A binder for this site on the helix-turn-helix type 11 domain-containing protein of an Oscillospiraceae bacterium faces a mixed surface. Aliphatic side chains and tyrosine rings lie among polar and acidic groups, so burying the former risks stripping water from the latter. All structures and binding outcomes described here are computed, and none is measured.

Target sequence: MNGKRIAPKTIVLYVLNVIKLYASAEYPVSQTAICNYLNEIGIPCDRKTVGRNVRYLQEFGYPIVHIPVKGYYLDGEALEKCKNKLVV

Starting nanobody (VHH), numbered sequentially along the chain: QVQLQESGGGLVQPGGSLRLSCAASGLDSGLGIMSWYRQAPGKERELVATTIFLVGTAQYADSVKGRFTISRDNAKNTVSLQMNSLKPEDTAVYYCNLRVFLPKGSEDYWGQGTQVTVSS

Structure prediction before any mutation:
Amino acid sequence: MNGKRIAPKTIVLYVLNVIKLYASAEYPVSQTAICNYLNEIGIPCDRKTVGRNVRYLQEFGYPIVHIPVKGYYLDGEALEKCKNKLVV
Amino acid sequence: QVQLQESGGGLVQPGGSLRLSCAASGLDSGLGIMSWYRQAPGKERELVATTIFLVGTAQYADSVKGRFTISRDNAKNTVSLQMNSLKPEDTAVYYCNLRVFLPKGSEDYWGQGTQVTVSS
């Protein structure tokens, strides 16, 4: 993202995909690591923005688990249960 | 301990192909950026290719564009470099780099290097 502007509302999708693609219960990703990674690849945001977007995803219904000190991961088993219960 | 294990280097004729591979092990987190660098004798190490898997883009040195393709398998923390239409100018030691994003900051890890020689 070589200096191009990123629509602020798309940051939530980048946060979701970092957690989905890179995190697991064994290797969660921290808010700081997500922030630094996104800035490194040209998606500017601060730690506060990352934290806020994780909350939005949880409020929407994504089963993102917070392991204190270590970070976040997406609970794949819980996600499958939600899919089976929702008509979306 | 994070370790990078490289493979796929060797001797090849001009116009030939090679595929380099690099696997990372010992990670506490999988969040990182994997890249290939190369260094020819008497020259500085230069970036050859990097992959930004999240956004589906890759960056290449101008000298290798159209000939080299970087790919990544996030499930295995593995990156590969497909090198086609090789030229003598591509002769170098190729290094895998992993930049890992941790709560304390980022850290760089380097492989041992693998020699690529393009010669008749």

Mutations are always in the binder. Each mutant is compared with the working design, the best so far, and is carried forward only where stated.

## L27F+G105S

L27F+G105S scores level with the starting design. Binder position 27 in CDR1 has no lasting contact as either residue, and position 105 in CDR3 loses only a glancing one with target N36. Both appear peripheral.

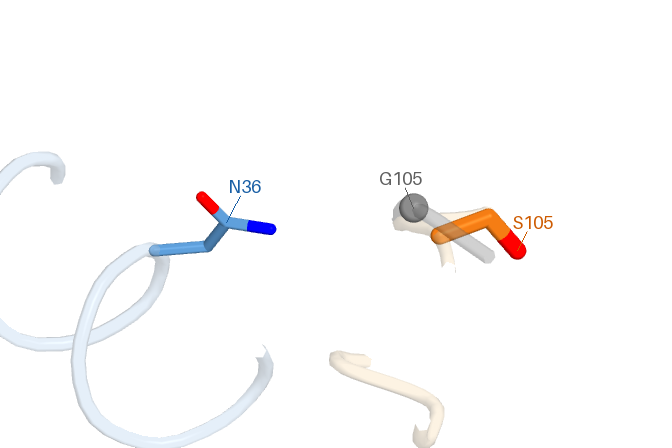
G105S is shown beside target N36, with the old side chain gray, the new one orange and target residues blue. Here and below, any dashes link polar atoms that lie close in one sampled model; the text follows the consensus of the predictions, so the two can differ.

## L31R+F101Y

L31R+F101Y is predicted to bind far worse. Binder L31 in CDR1 normally nestles among target V18, Y22, V29, A33 and Y37, while F101 in CDR3 covers target A33, N36, Y37 and E40. The mutant cannot be placed reliably. A charge in the leucine's hydrophobic pocket is a plausible cause, although the added hydroxyl may contribute.

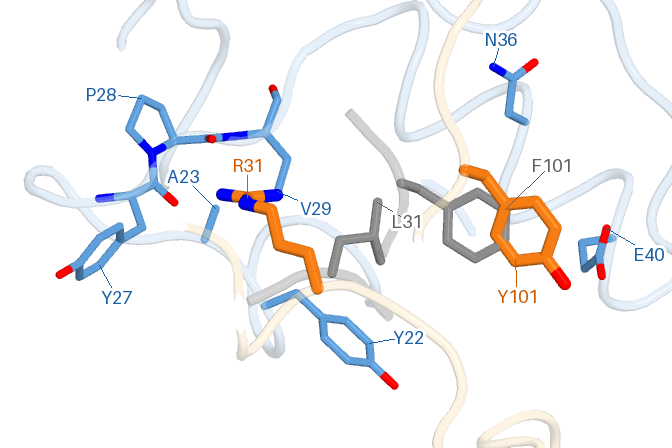
L31R+F101Y is overlaid on the earlier pose, near target Y22, V29, N36 and E40.

## S29Q+R99L

The calculation strongly disfavors S29Q+R99L and finds no dependable binding mode. Binder S29 in CDR1 only grazes target Y27, whereas R99 in CDR3 forms a salt bridge with target E40. Leucine cannot pair with a carboxylate, making R99L the likelier cause.

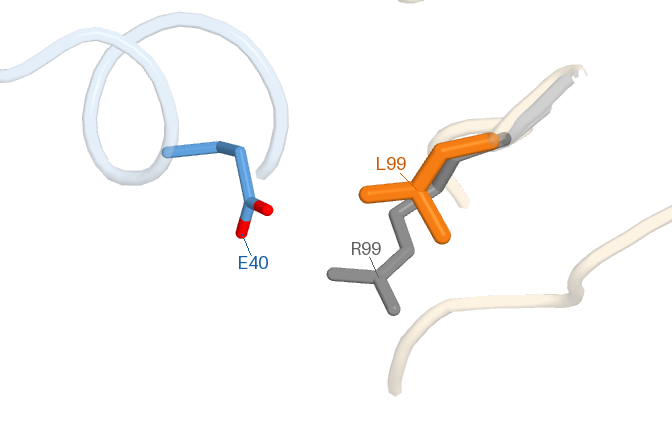
R99L is overlaid on the earlier pose beside target E40.

## I52V+L54F

I52V+L54F scores below the working design. In CDR2, I52 rests against target I41, and L54 against target N17, V18 and Y37. Valine may fall short or phenylalanine may crowd the helices, but the mutant's placement is too uncertain to tell.

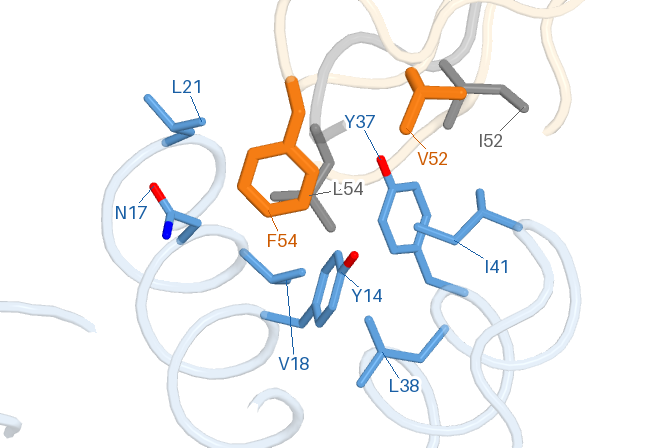
I52V+L54F is shown with target residues including N17, V18, Y37 and I41.

## F53E+P103R

F53E+P103R is predicted to bind better and becomes the working design. In CDR2, position 53 trades nonpolar contact with target L21 for a hydrogen bond to target Y22. In CDR3, arginine keeps proline's contact with target S30 and, being longer, also reaches V69. Either change could supply the gain.

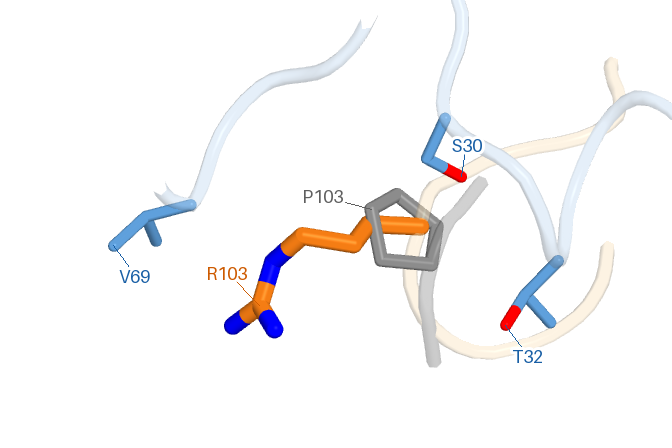
P103R is shown with target S30, T32 and V69.

## I33L

I33L is predicted to stabilize the complex and is kept. This CDR1 residue lies against target Y37, E40 and I41 both before and after, while binder L54 loses contact with target I41. These contacts do not explain the gain; moving the branch point away from the backbone may improve the fit.

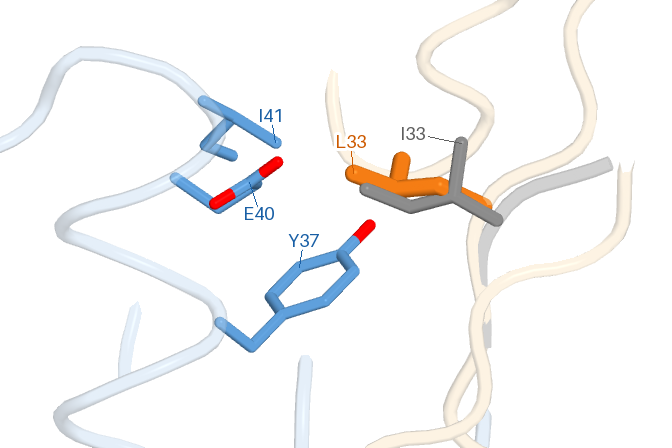
I33L is shown with target Y37, E40 and I41.

## E53R+L54F

E53R+L54F is expected to be a weaker binder. Binder E53 now only brushes target Y22, whereas arginine lies along L21 and Y22. The phenylalanine adds target Y14 and L21 to leucine's contacts, and binder Q59 gains a hydrogen bond to the target I41 backbone. Broader contact thus brings no benefit. L54F appears in a second disfavored pair, suggesting that the ring fits poorly.

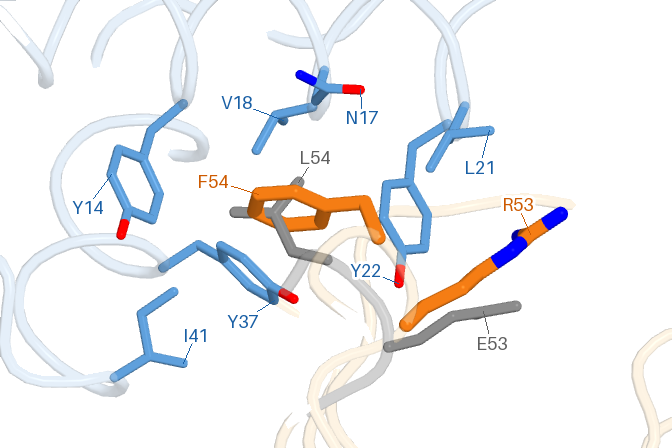
E53R+L54F is shown with target residues including Y14, L21, Y22 and Y37.

## F101L

F101L scores far below the working design, with no well-defined complex. The binder's phenylalanine spans target N36, Y37 and E40. Leucine is also hydrophobic, so this single mutation suggests that the helix needs a broad, flat ring against it.

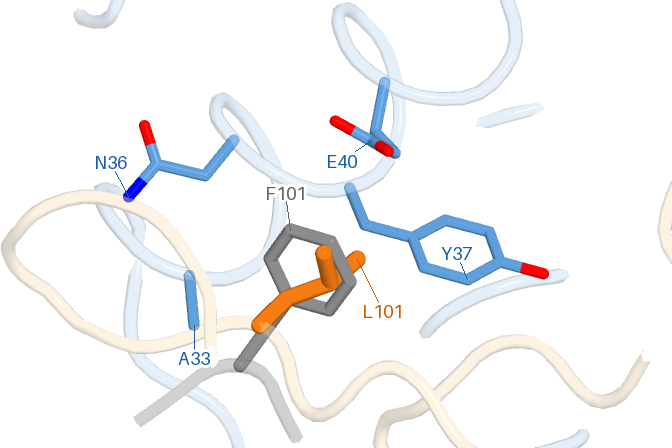
F101L is shown with target A33, N36, Y37 and E40.

## L33G+V55T

L33G+V55T is predicted to destabilize the complex greatly, leaving its geometry unresolved. Glycine removes the side chain covering target Y37, E40 and I41, and threonine adds a hydroxyl where CDR2 meets target M1 and Y14. Both could reduce hydrophobic burial.

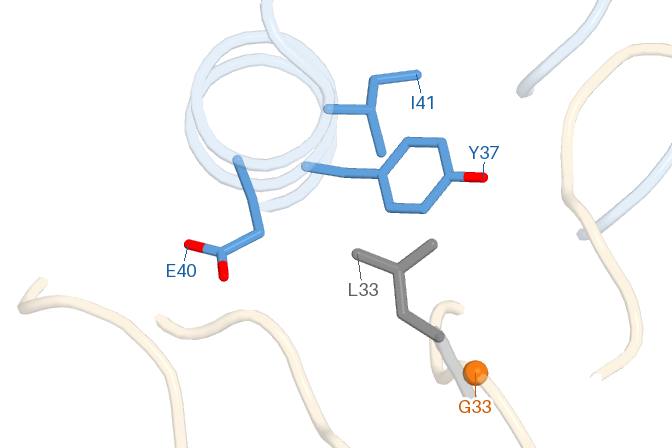
L33G is shown with target Y37, E40 and I41.

## D28L+Q59N

D28L+Q59N leaves predicted binding about the same. Position 28 in CDR1 gives up its contact with target Y27. In CDR2, Q59 leans on target N2, while the shorter asparagine just skims M1 and N2. Neither original contact seems to contribute much.

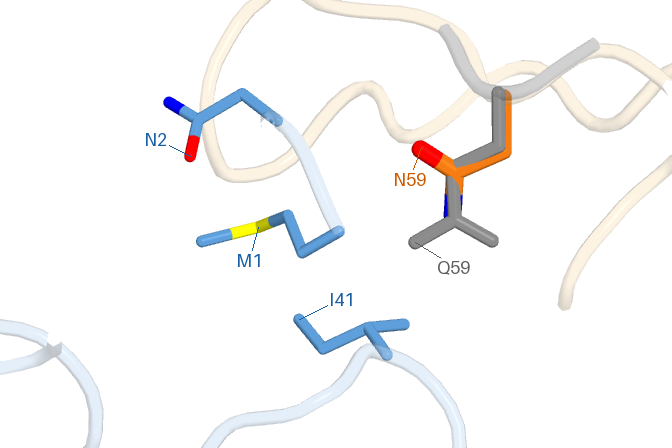
Q59N is shown with target M1, N2 and I41.

## D28S+R99N

D28S+R99N is expected to be a much weaker binder. Serine preserves the contact with target Y27, but the short, neutral asparagine loses the salt bridge to target E40 and finds no other partner. That loss probably dominates, even though binder L54 regains target I41.

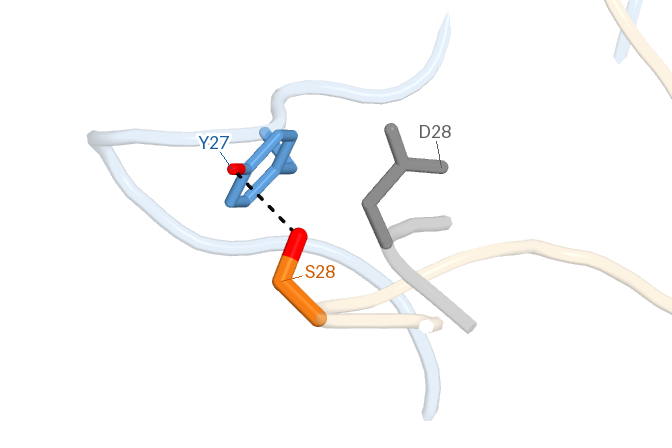
D28S is shown beside target Y27.

## L33I+R99F

L33I+R99F is heavily disfavored by the calculation, and no trustworthy pose emerges. It reverses the earlier gain against target Y37, E40 and I41 and again removes the charge facing E40. Aliphatic, polar and aromatic replacements of binder R99 all accompany large losses, although none is tested alone.

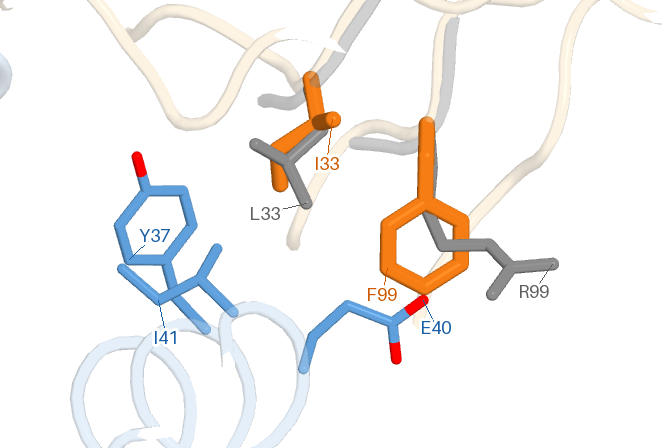
L33I+R99F is overlaid on the earlier pose with target Y37, E40 and I41.

## R103H

R103H is neither favored nor disfavored. Arginine's packing against target S30 and V69 gives way to light contact with S30, T32 and V69, and binder D28 gains a hydrogen bond to target Y27. These shifts may offset each other, or the position may simply be tolerant.

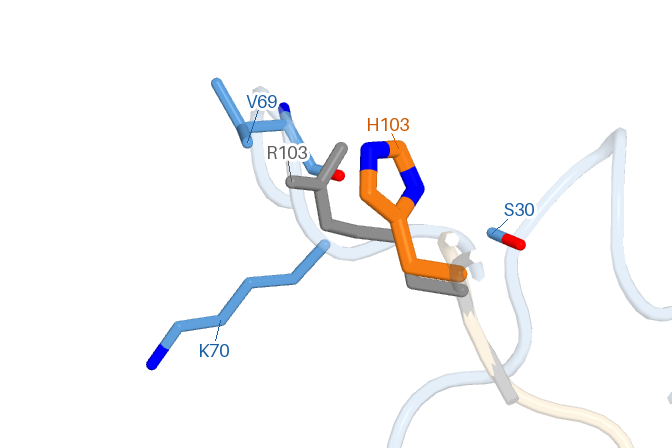
R103H is shown with target S30, V69 and K70.

## L33V

L33V is predicted to bind worse. Valine retains target Y37 but no longer reaches E40 or I41. Together with the isoleucine result, this suggests that both length and branching matter at binder position 33.

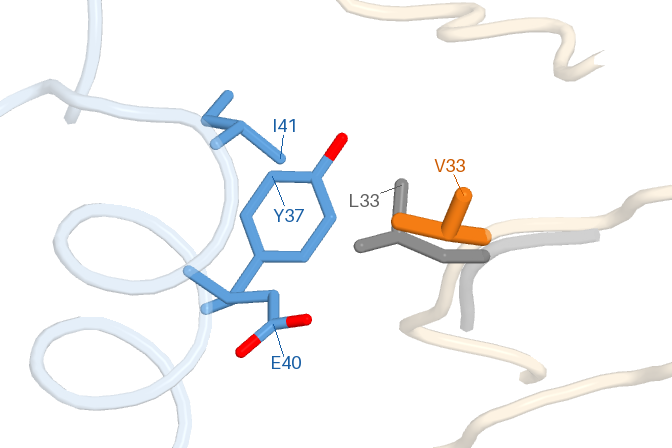
L33V is shown with target Y37, E40 and I41.

## D28P+G30R

D28P+G30R scores above the working design and is carried forward. In CDR1, arginine lies against target Y22, which glycine hardly reaches, while proline loosens the contact with target Y27. Binder L54 also recovers target I41. Covering the tyrosine ring or stiffening the loop could each account for the gain.

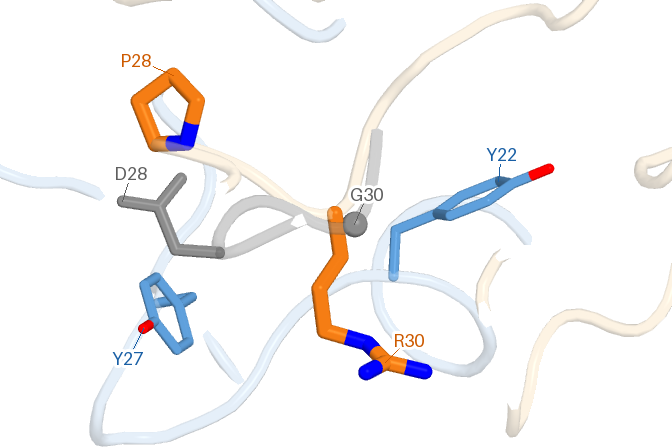
D28P+G30R is shown with target Y22 and Y27.

## L54V

L54V is predicted to bind about as well as the working design. Valine keeps target N17, V18, Y37 and I41, adds Y14 and Y22, and forms a backbone hydrogen bond to N17. The smaller residue may let CDR2 settle closer, with no net advantage.

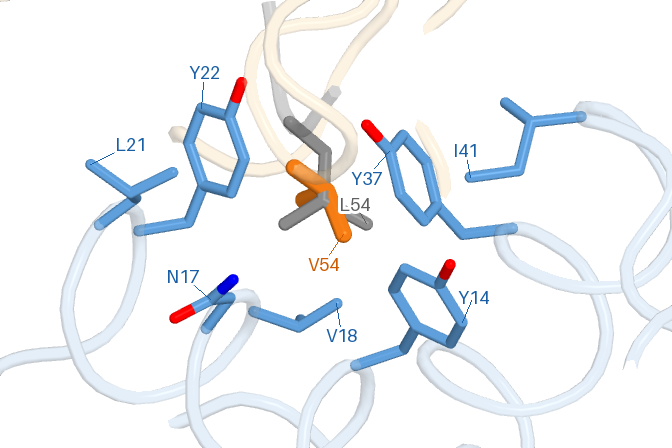
L54V is shown with target residues including Y14, N17, V18, Y22 and Y37.

## L31R+L102Q

L31R+L102Q scores far below the working design and yields no reliable arrangement. Binder L102 in CDR3 has only marginal contact with target S30 and A33, whereas L31 fills the pocket between target V18, Y22, V29, A33 and Y37. A second large loss involving L31R points to the cost of burying a bulky, charged group.

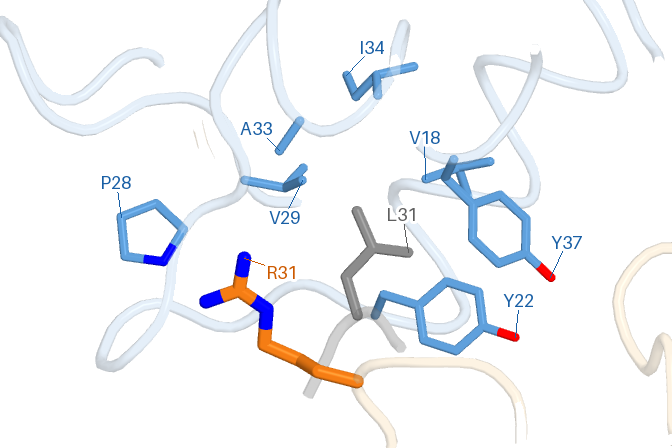
L31R is shown with target residues including V18, Y22, V29, A33 and Y37.

## The final design and what the predictions favor

The best design carries D28P+G30R+I33L+F53E+P103R. It is predicted to bind far better than the start, with a confidently modelled interface.

Final sequence: QVQLQESGGGLVQPGGSLRLSCAASGLPSRLGLMSWYRQAPGKERELVATTIELVGTAQYADSVKGRFTISRDNAKNTVSLQMNSLKPEDTAVYYCNLRVFLRKGSEDYWGQGTQVTVSS

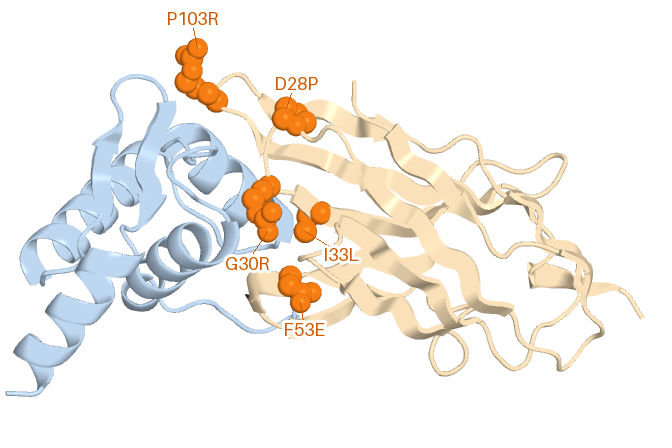
The final complex is shown with the target pale blue, the binder pale orange and the mutated side chains as orange spheres.

The predictions favor a closely fitted hydrophobic core beside a charge pair. On the binder, this means leucine at 31 in the pocket around target V18 and Y37, leucine at 33 across target Y37, E40 and I41, phenylalanine at 101 along the same helix, and arginine at 99 opposite target E40. The preferences at 33 and 101 rest on single mutations, while those at 31 and 99 are inferred from pairs.

Around this core, binder I52 and V55 retain nonpolar contacts, position 54 accepts leucine or valine, and 103 accepts arginine or histidine. Binder P28 with R30, and E53 with R103, are favored as pairs, although E53 ends up against target L21 without its earlier hydrogen bond. The calculations argue against a charge at binder position 31, a short or β-branched residue at 33, a neutral one at 99, loss of the ring at 101 and, more tentatively, a ring at 54.